Sequence changes in a minibinder for a DUF306 domain-containing protein

The target is a DUF306 domain-containing protein from unclassified Chloroflexota.

Target sequence: MFWREDSDRIFVVYQSGTWQGFANTWRDGDPTYTCGTETTPPTPLRGFGKAWCSSTTVREGLGSALDLERGFDSTLQDFERGIILRMDTGTIYLLFADGKWSKR

Starting binder: QSALEDVENYDRLSPENQRLVRILLRYLARVAREGPDVPVPDAFRPAPGTPAAAAVARGERIPLFSEKGRFHLPIFAGQREIFEDELRRR

Co-folded model of the target and the binder:
């Protein structure tokens, strides 16, 4: 799961080969979502915590958090059939409009 | 076909999206040989309504990876293999 700061959208990428995107609904001043003690440590914070706690699909698809969120500077392009994203690690993700993804 | 073996989930893609992956791989190989001035394939032209599409319409050359983004990535157990390179980053 990742958050694009510029668009305020959350993206969830699943090991099944699917992905989804949605608007972040968590706002500064909102409470931290914990959905119980099973999330510690690390606990997903802010919009990640809200999404993970509020959706059985997200929780079951992702499992437990392993690490606190990290910031990445990346380059991307929206194109007709989806989103192409290059992380600063050099890895390229294709998020296709039909809800499938690939990684190179 | 070793380049395709490095593409995760390739076999789960539609034939049309598999073609897009192959176009991408050829483009990347050409950039590696010739440098960044290789034209972006038509299949990856910027989506209408984006800043990159407006720039291309003005006659600017826009690379495939043109828009900067700040991303925040928590790693989950079910994503460890997907984001393993990002997990290794210091």
């Amino acid at each position: 799961m990742f958050w694009r700061e510029d668009s305020d959208r959350i993206f969830v990428v699943y090991q099944s080969g699917t992905w989804q995107g949605f608007a972040n609904t968590w706002r500064d001043g909102d409470p931290t979502y914990t959905c119980g003690t099973e999330t510690t440590p690390p606990t997903p914070l802010r919009g990640f915590g809200k999404a993970w706690c509020s959706s059985t699909t997200v929780r079951e698809g992702l499992g437990s958090a392993l690490d606190l969120e990290r910031g990445f500077d990346s380059t991307l392009q929206d194109f007709e059939r989806g989103i192409i994203l290059r992380m600063d690690t050099g890895t390229i993700y294709l998020l296709f409009a039909d809800g499938k993804w690939s990684k190179r | 076909q070793s380049a395709l073996e490095d593409v995760e989930n390739y076999d789960r893609l539609s034939p049309e999206n598999q073609r897009l992956v192959r176009i991408l791989l050829r483009y990347l190989a050409r950039v590696a040989r010739e440098g960044p001035d290789v034209p972006v394939p038509d299949a990856f032209r910027p989506a209408p309504g984006t800043p990159a599409a407006a720039a291309v319409a003005r006659g600017e050359r826009i690379p495939l990876f043109s828009e900067k983004g700040r991303f925040h990535l928590p790693i989950f157990a079910g994503q460890r293999e997907i984001f393993e390179d990002e997990l290794r980053r210091r």

Every structure here, and the effect of every change, is predicted by computation rather than measured.

Trial 1 applies V7E/E86D to the starting binder and ranks about level with it. In a binder loop, Glu7 retains valine's contact with target Arg104 and adds a hydrogen bond to Ser102. In the binder's third helix, the shorter Asp86 lets go of target Phe72 and stops packing against Tyr93, but hydrogen-bonds to Thr91 as well as Thr89 and Tyr93. Neither change is kept.

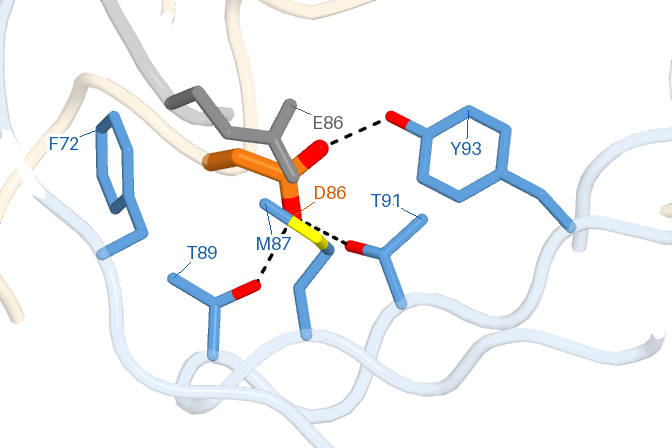
E86D, with the old side chain in gray, the new one in orange, and target Phe72, Met87, Thr89, Thr91 and Tyr93 in blue. These views use one predicted model apiece and draw its polar contacts as dashes; only those that persist from model to model count as bonds in the text.

Trial 2, F44Y, leaves predicted affinity essentially unchanged. Phe44, in a binder loop, lies against target Phe79, and tyrosine also reaches Ile84 and Leu94. This hydrophobic patch seems to accept either ring, and the added hydroxyl finds no hydrogen-bond partner on the target. Phe44 stays.

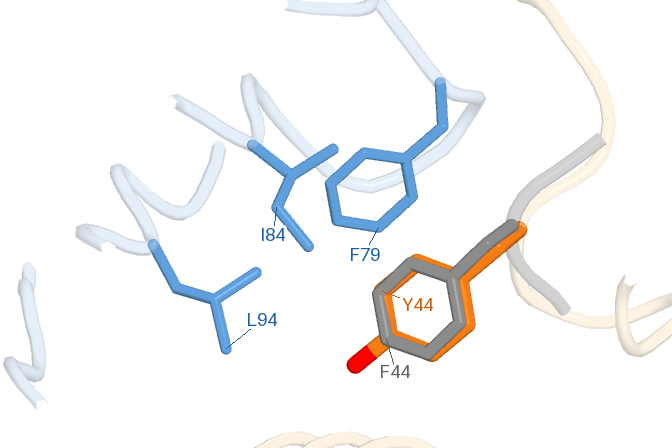
F44Y beside target Phe79, Ile84 and Leu94.

Trial 3 makes I75M, and the binder is about as likely to bind, by the model. This loop residue, just past the binder's strand, holds target Leu66 through a backbone hydrogen bond, which methionine makes just as isoleucine does. The change is dropped.

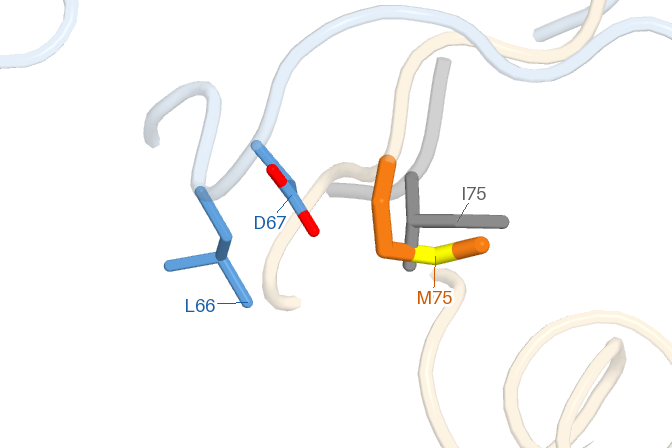
I75M near target Leu66 and Asp67.

Trial 4 tests E86D alone, with no appreciable effect on the predicted stability of the complex. Binder Asp86 again trades packing against target Phe72 and Tyr93 for a hydrogen bond to Thr91, while binder Asp85 loses its own bond to that threonine. The shorter acid appears to rearrange the polar contacts without net benefit, and Glu86 remains.

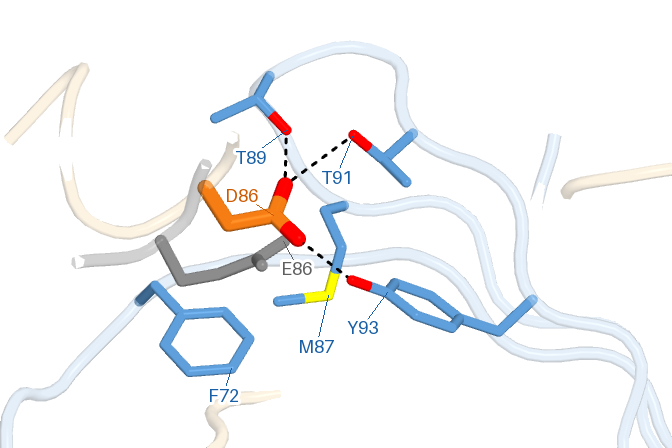
E86D among target Phe72, Met87, Thr89, Thr91 and Tyr93.

In trial 5, E16D/F83V ranks alongside the starting design. Asp16, in the binder's first helix, preserves the salt bridge to target Arg81. In the third helix, Phe83 rests on target Phe2, Val13 and Tyr93, whereas the small valine only grazes Phe2 and Tyr93. The contacts do not explain why losing this packing costs so little. The pair is set aside.

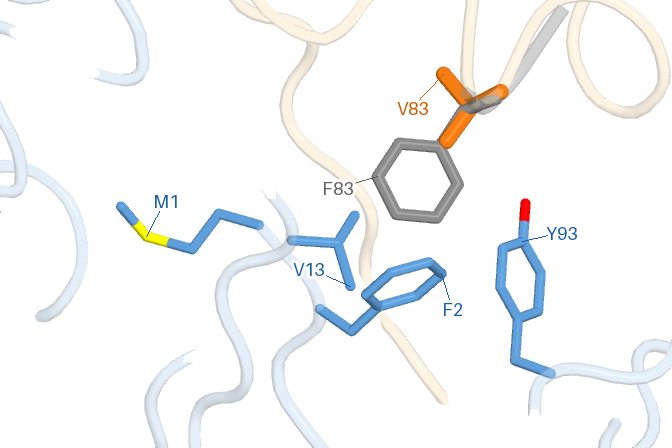
F83V with target Met1, Phe2, Val13 and Tyr93.

Trial 6 introduces G69A, which is expected to enhance affinity. The position lies in the binder's strand, and both residues form a backbone hydrogen bond with target Ser74. Elsewhere, binder Leu73 gains contact with target Met87, and binder Glu67 loses its salt bridge to Arg4. The methyl group has no evident target contact, so a plausible explanation is that alanine restricts a backbone that glycine leaves flexible, helping it pair with the target's strand. This becomes the best design so far.

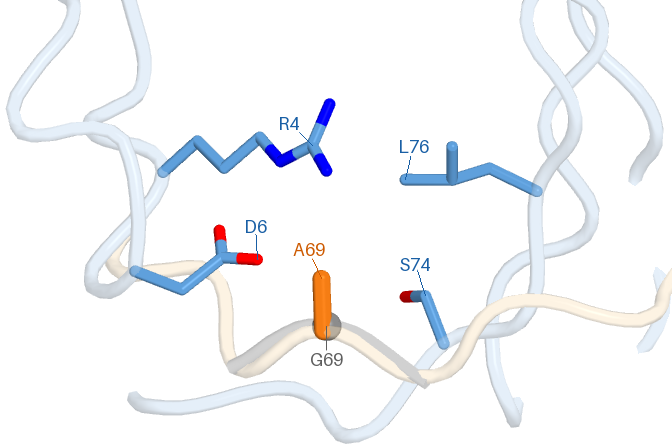
G69A alongside target Arg4, Asp6, Ser74 and Leu76.

Trial 7 adds V7P/P74L and is predicted to stabilize the complex further. Binder Pro74, at the end of the strand, touches target Phe48 and Glu69. Leucine keeps those contacts, extends to Pro44, Ala65 and Leu68, and forms a backbone hydrogen bond with Met1. It offers both a longer hydrophobic side chain and the backbone NH that proline lacks. Binder Pro7 gives up valine's contact with target Arg104, while neighboring Glu8 switches its salt bridge from Lys103 to Arg104. Leu74 has the more obvious rationale, but the trial does not separate the changes. Both are carried forward.

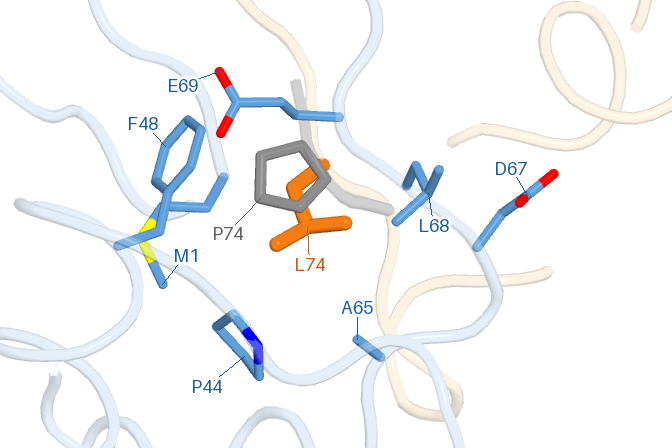
P74L amid target Met1, Pro44, Phe48, Ala65, Leu68 and Glu69.

Trial 8, Y10F/A77G, is expected to bind much like the best design so far. Both are binder loop positions. Residue 10 only brushes target Ser102 and Arg104, with or without its hydroxyl, and residue 77 keeps its backbone hydrogen bond to target Ser64. Neither deleted group seems to do much at the interface, and neither change is retained.

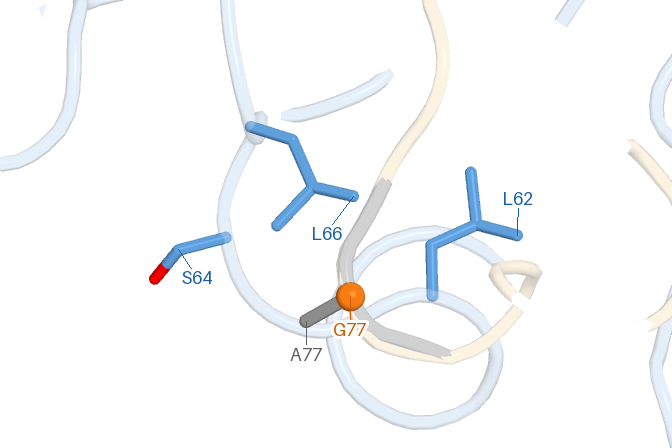
A77G next to target Leu62, Ser64 and Leu66.

With E67D/E81N, trial 9 is more likely to bind, by the model. In the binder's strand, Glu67 pairs with the backbone of target Leu76 but sits close to the negatively charged Asp78. The shorter aspartate keeps the pairing without that close approach. In the third helix, Asn81 loses glutamate's hydrogen bond to target Gln15 and retains the backbone bond to Lys103. Relief of charge repulsion may explain the gain, though either change could contribute. Both enter the best design so far.

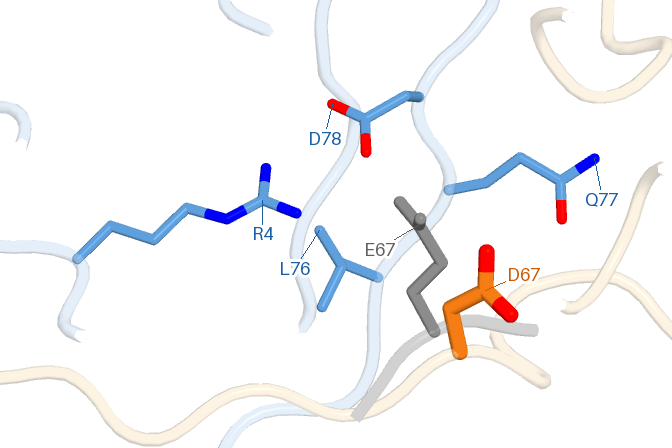
E67D near target Arg4, Leu76, Gln77 and Asp78.

Trial 10 makes I75V and ranks neither higher nor lower. Binder Val75 maintains the backbone hydrogen bond to target Leu66. As with methionine, swapping one aliphatic side chain for another seems to matter little where the main chain makes the contact. Ile75 stays.

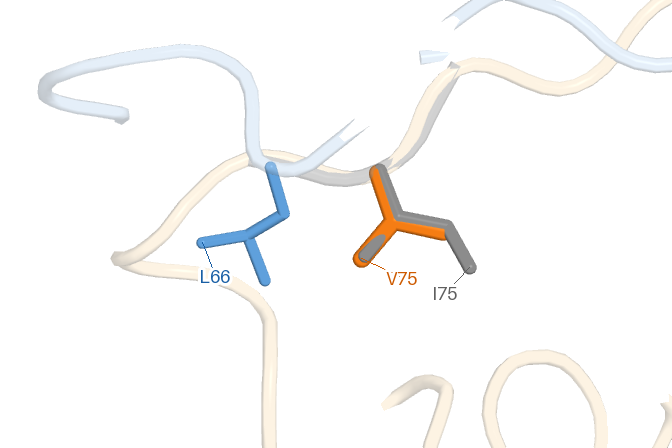
I75V beside target Leu66.

Trial 11 combines P63S/I75Q and is expected to reduce affinity. Binder loop residue 63 hardly reaches target Gln77 in either form, and Gln75 still bonds to the backbone of target Leu66. Along the strand, binder Arg70 loses its salt bridge to target Glu5, and binder Leu73 comes away from Phe2. The changed residues' own contacts do not explain the decline, though removing a proline could loosen the loop. The pair is discarded.

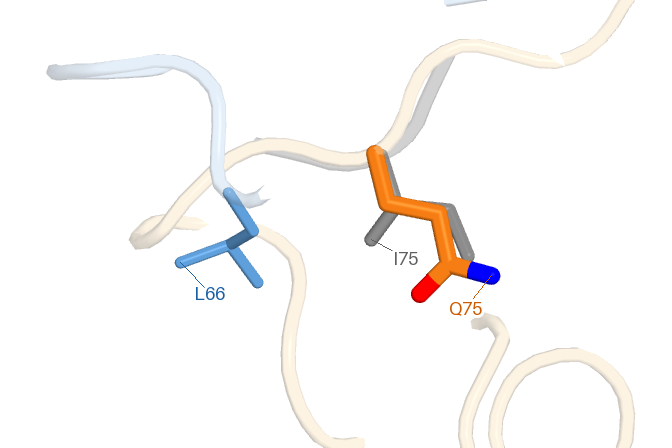
I75Q with target Leu66.

In trial 12, L24F/E86P is predicted to destabilize the complex. Phe24, in the binder's first helix, broadens leucine's contact with target Leu94 to include Ile84 and Ile92. Binder Pro86 loses glutamate's packing against target Met87 and Thr89 and its hydrogen bond to Thr89. Proline may also distort the third helix, or the larger Phe24 may crowd its site, and the trial cannot distinguish these possibilities. Neither change is adopted.

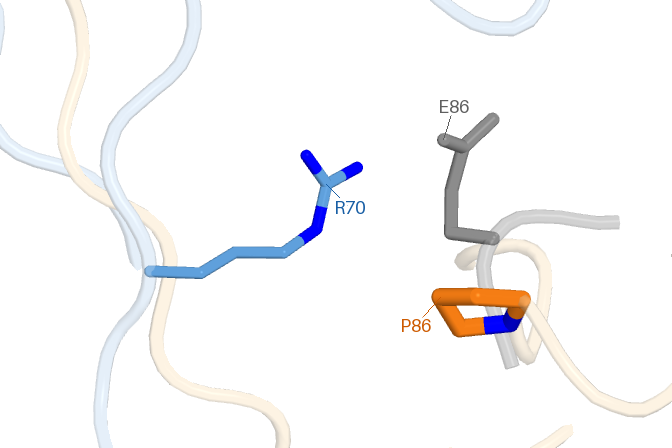
E86P near target Arg70, with the old binder laid onto the new pose.

Trial 13, A77D/E86A, brings no clear shift in predicted affinity. Binder Asp77 keeps the backbone bonds to target Leu62 and Ser64 and adds contact with Leu66. Binder Ala86 loses the hydrogen bond to target Thr89 and most of its packing, but also removes a negative charge near Asp88. Unless Asp77 compensates, the glutamate's contacts look dispensable, which makes their loss an unlikely sole cause of the previous result. The best design so far stands.

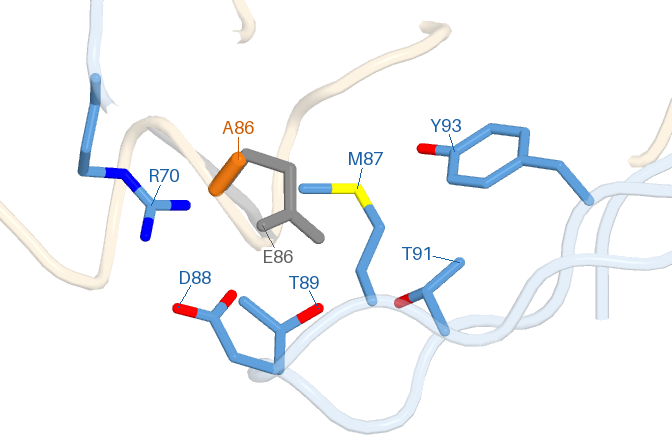
E86A with target Arg70, Met87, Asp88, Thr89, Thr91 and Tyr93.

Trial 14 makes N81H/D85N in the binder's third helix and ranks about the same. His81 retains the backbone hydrogen bond to target Lys103, and Asn85 bonds to target Thr91 as aspartate does. A threonine hydroxyl can pair with an amide or a carboxylate, so the charge is probably unnecessary. The changes are not kept.

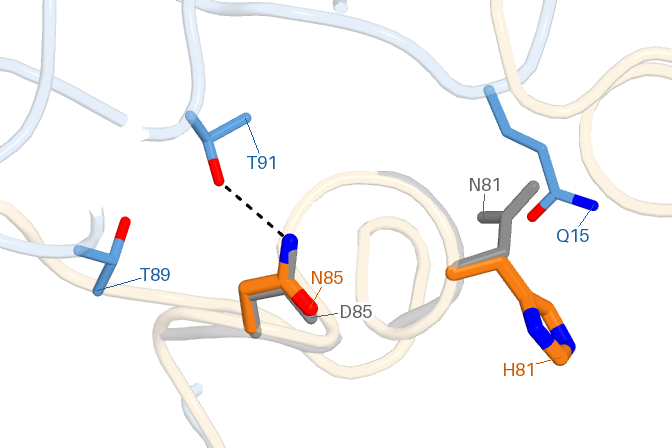
N81H/D85N near target Gln15, Thr89 and Thr91.

P7I/I75W, in trial 15, makes the binder less likely to bind, by the model. Binder Trp75 keeps its backbone bond and adds packing against target Leu66, Arg70 and Phe72. Binder Ile7 settles against target Arg104, while Glu8 loses its salt bridge to that arginine and its backbone bond to Ser102. The rearranged loop or the bulky tryptophan could be responsible; either way, the new packing does not yield a net gain. Pro7 and Ile75 remain.

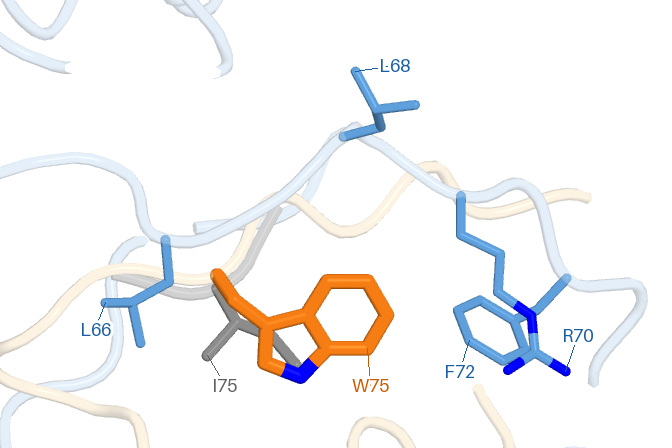
I75W among target Leu66, Leu68, Arg70 and Phe72.

Trial 16, E8K/F76R, is expected to reduce affinity sharply. Binder Lys8 keeps its backbone bonds but replaces the salt bridge to target Arg104 with a close pairing of positive charges. Binder Phe76, in the loop after the strand, occupies a largely hydrophobic site formed by target Met1, Pro44, Trp52, Leu62, Ser64 and Ala65. Arginine keeps most of these contacts and hydrogen-bonds to the backbone of Gly63, but its charge has no acidic partner there. Both changes look chemically unfavorable, and their shares of the loss are unknown. Both are dropped.

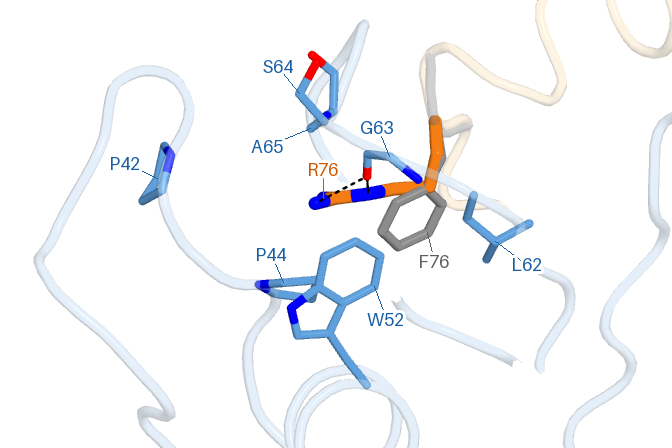
F76R with target Pro44, Trp52, Leu62, Gly63, Ser64 and Ala65.

For trial 17, F76L/L87Y leaves the complex about as stable in the prediction. Binder Leu76 still contacts target Trp52, Leu62 and Ala65, though no longer Met1, Pro44 or Ser64. Tyr87, in the binder's third helix, lies against target Leu66 as leucine does. Taken with the arginine variant, this suggests that nonpolar character matters more at position 76 than an aromatic ring. The pair is not carried forward.

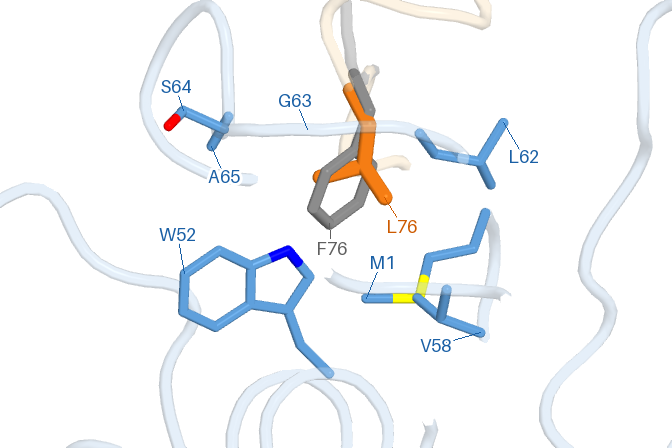
F76L with target Met1, Trp52, Val58, Leu62, Ser64 and Ala65.

Trial 18 makes R70A, and expected affinity hardly moves. This binder strand residue loses its salt bridges to target Glu5 and Asp73 and its packing against Gly71 and Phe72, but keeps its backbone hydrogen bond to Glu5. The main chain appears to matter more here than the salt bridges. Arg70 is left in place.

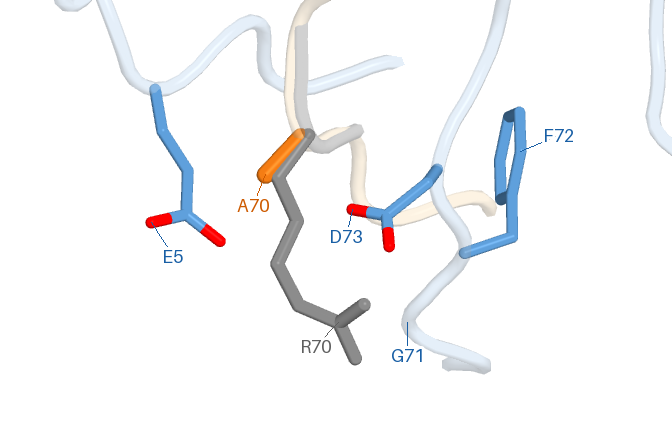
R70A beside target Glu5, Gly71, Phe72 and Asp73.

Trial 19, L13Y/A69N, ranks lower than the best design so far. In a binder loop, Leu13 sits against target Phe96 and Ser102, whereas tyrosine makes no lasting target contact, and nearby Glu8 loses its backbone bonds to Ser102 and Lys103. Binder Asn69 retains its pairing with target Ser74 and gains hydrogen bonds to Asp6. Loosening of the loop around Tyr13 is a plausible cause, although a cost from Asn69 cannot be excluded. Neither change is kept.

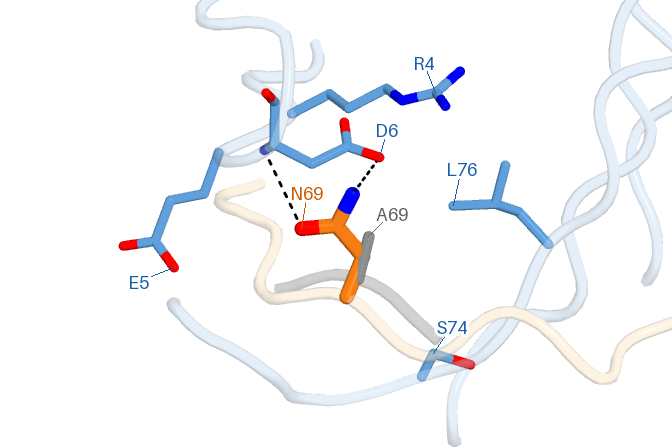
A69N alongside target Arg4, Glu5, Asp6, Ser74 and Leu76.

The best design overall comes from trial 9 and carries V7P/E67D/G69A/P74L/E81N. It ranks far higher than the start, and its interface is predicted with confidence.

Final binder: QSALEDPENYDRLSPENQRLVRILLRYLARVAREGPDVPVPDAFRPAPGTPAAAAVARGERIPLFSDKARFHLLIFAGQRNIFEDELRRR

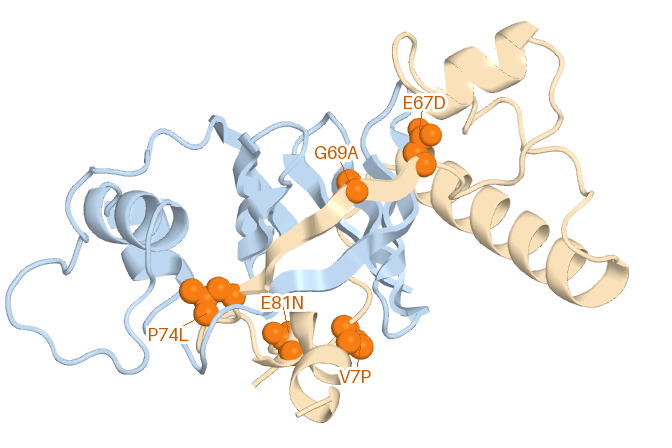
The final complex, with the target in pale blue, the binder in pale orange, and side chains that differ from the start as orange spheres.

For this target, the predictions favor a binder whose strand and following loop, residues 67 to 78, make an extended run of backbone hydrogen bonds. Alanine is preferred to glycine at binder position 69, the clearest single-change gain. Support for other choices comes from paired changes: leucine at 74 to bond with target Met1 and pack by Pro44 and Phe48, a short aspartate at 67 to stay clear of target Asp78, and the accompanying Pro7 and Asn81. Binder position 76 suits a nonpolar residue, phenylalanine or leucine, against target Trp52 and Leu62. At the other end of the interface, the favored arrangement has an acid at binder position 8 facing target Arg104 and leucine at 13 against target Phe96. Binder Phe65, Phe71 and Ile82 also pack extensively, but are untested.

The predictions are more permissive at binder positions 70, 77 and 85, and accept isoleucine, valine or methionine at 75. They disfavor designs with positive charges at 8 and 76, proline at helical position 86, tyrosine at 13, or glutamine or tryptophan at 75, though each was tested only alongside another change. Extra side-chain contacts alone are a poor guide; the favored designs preserve backbone pairing and match each side chain to the charge and polarity around it.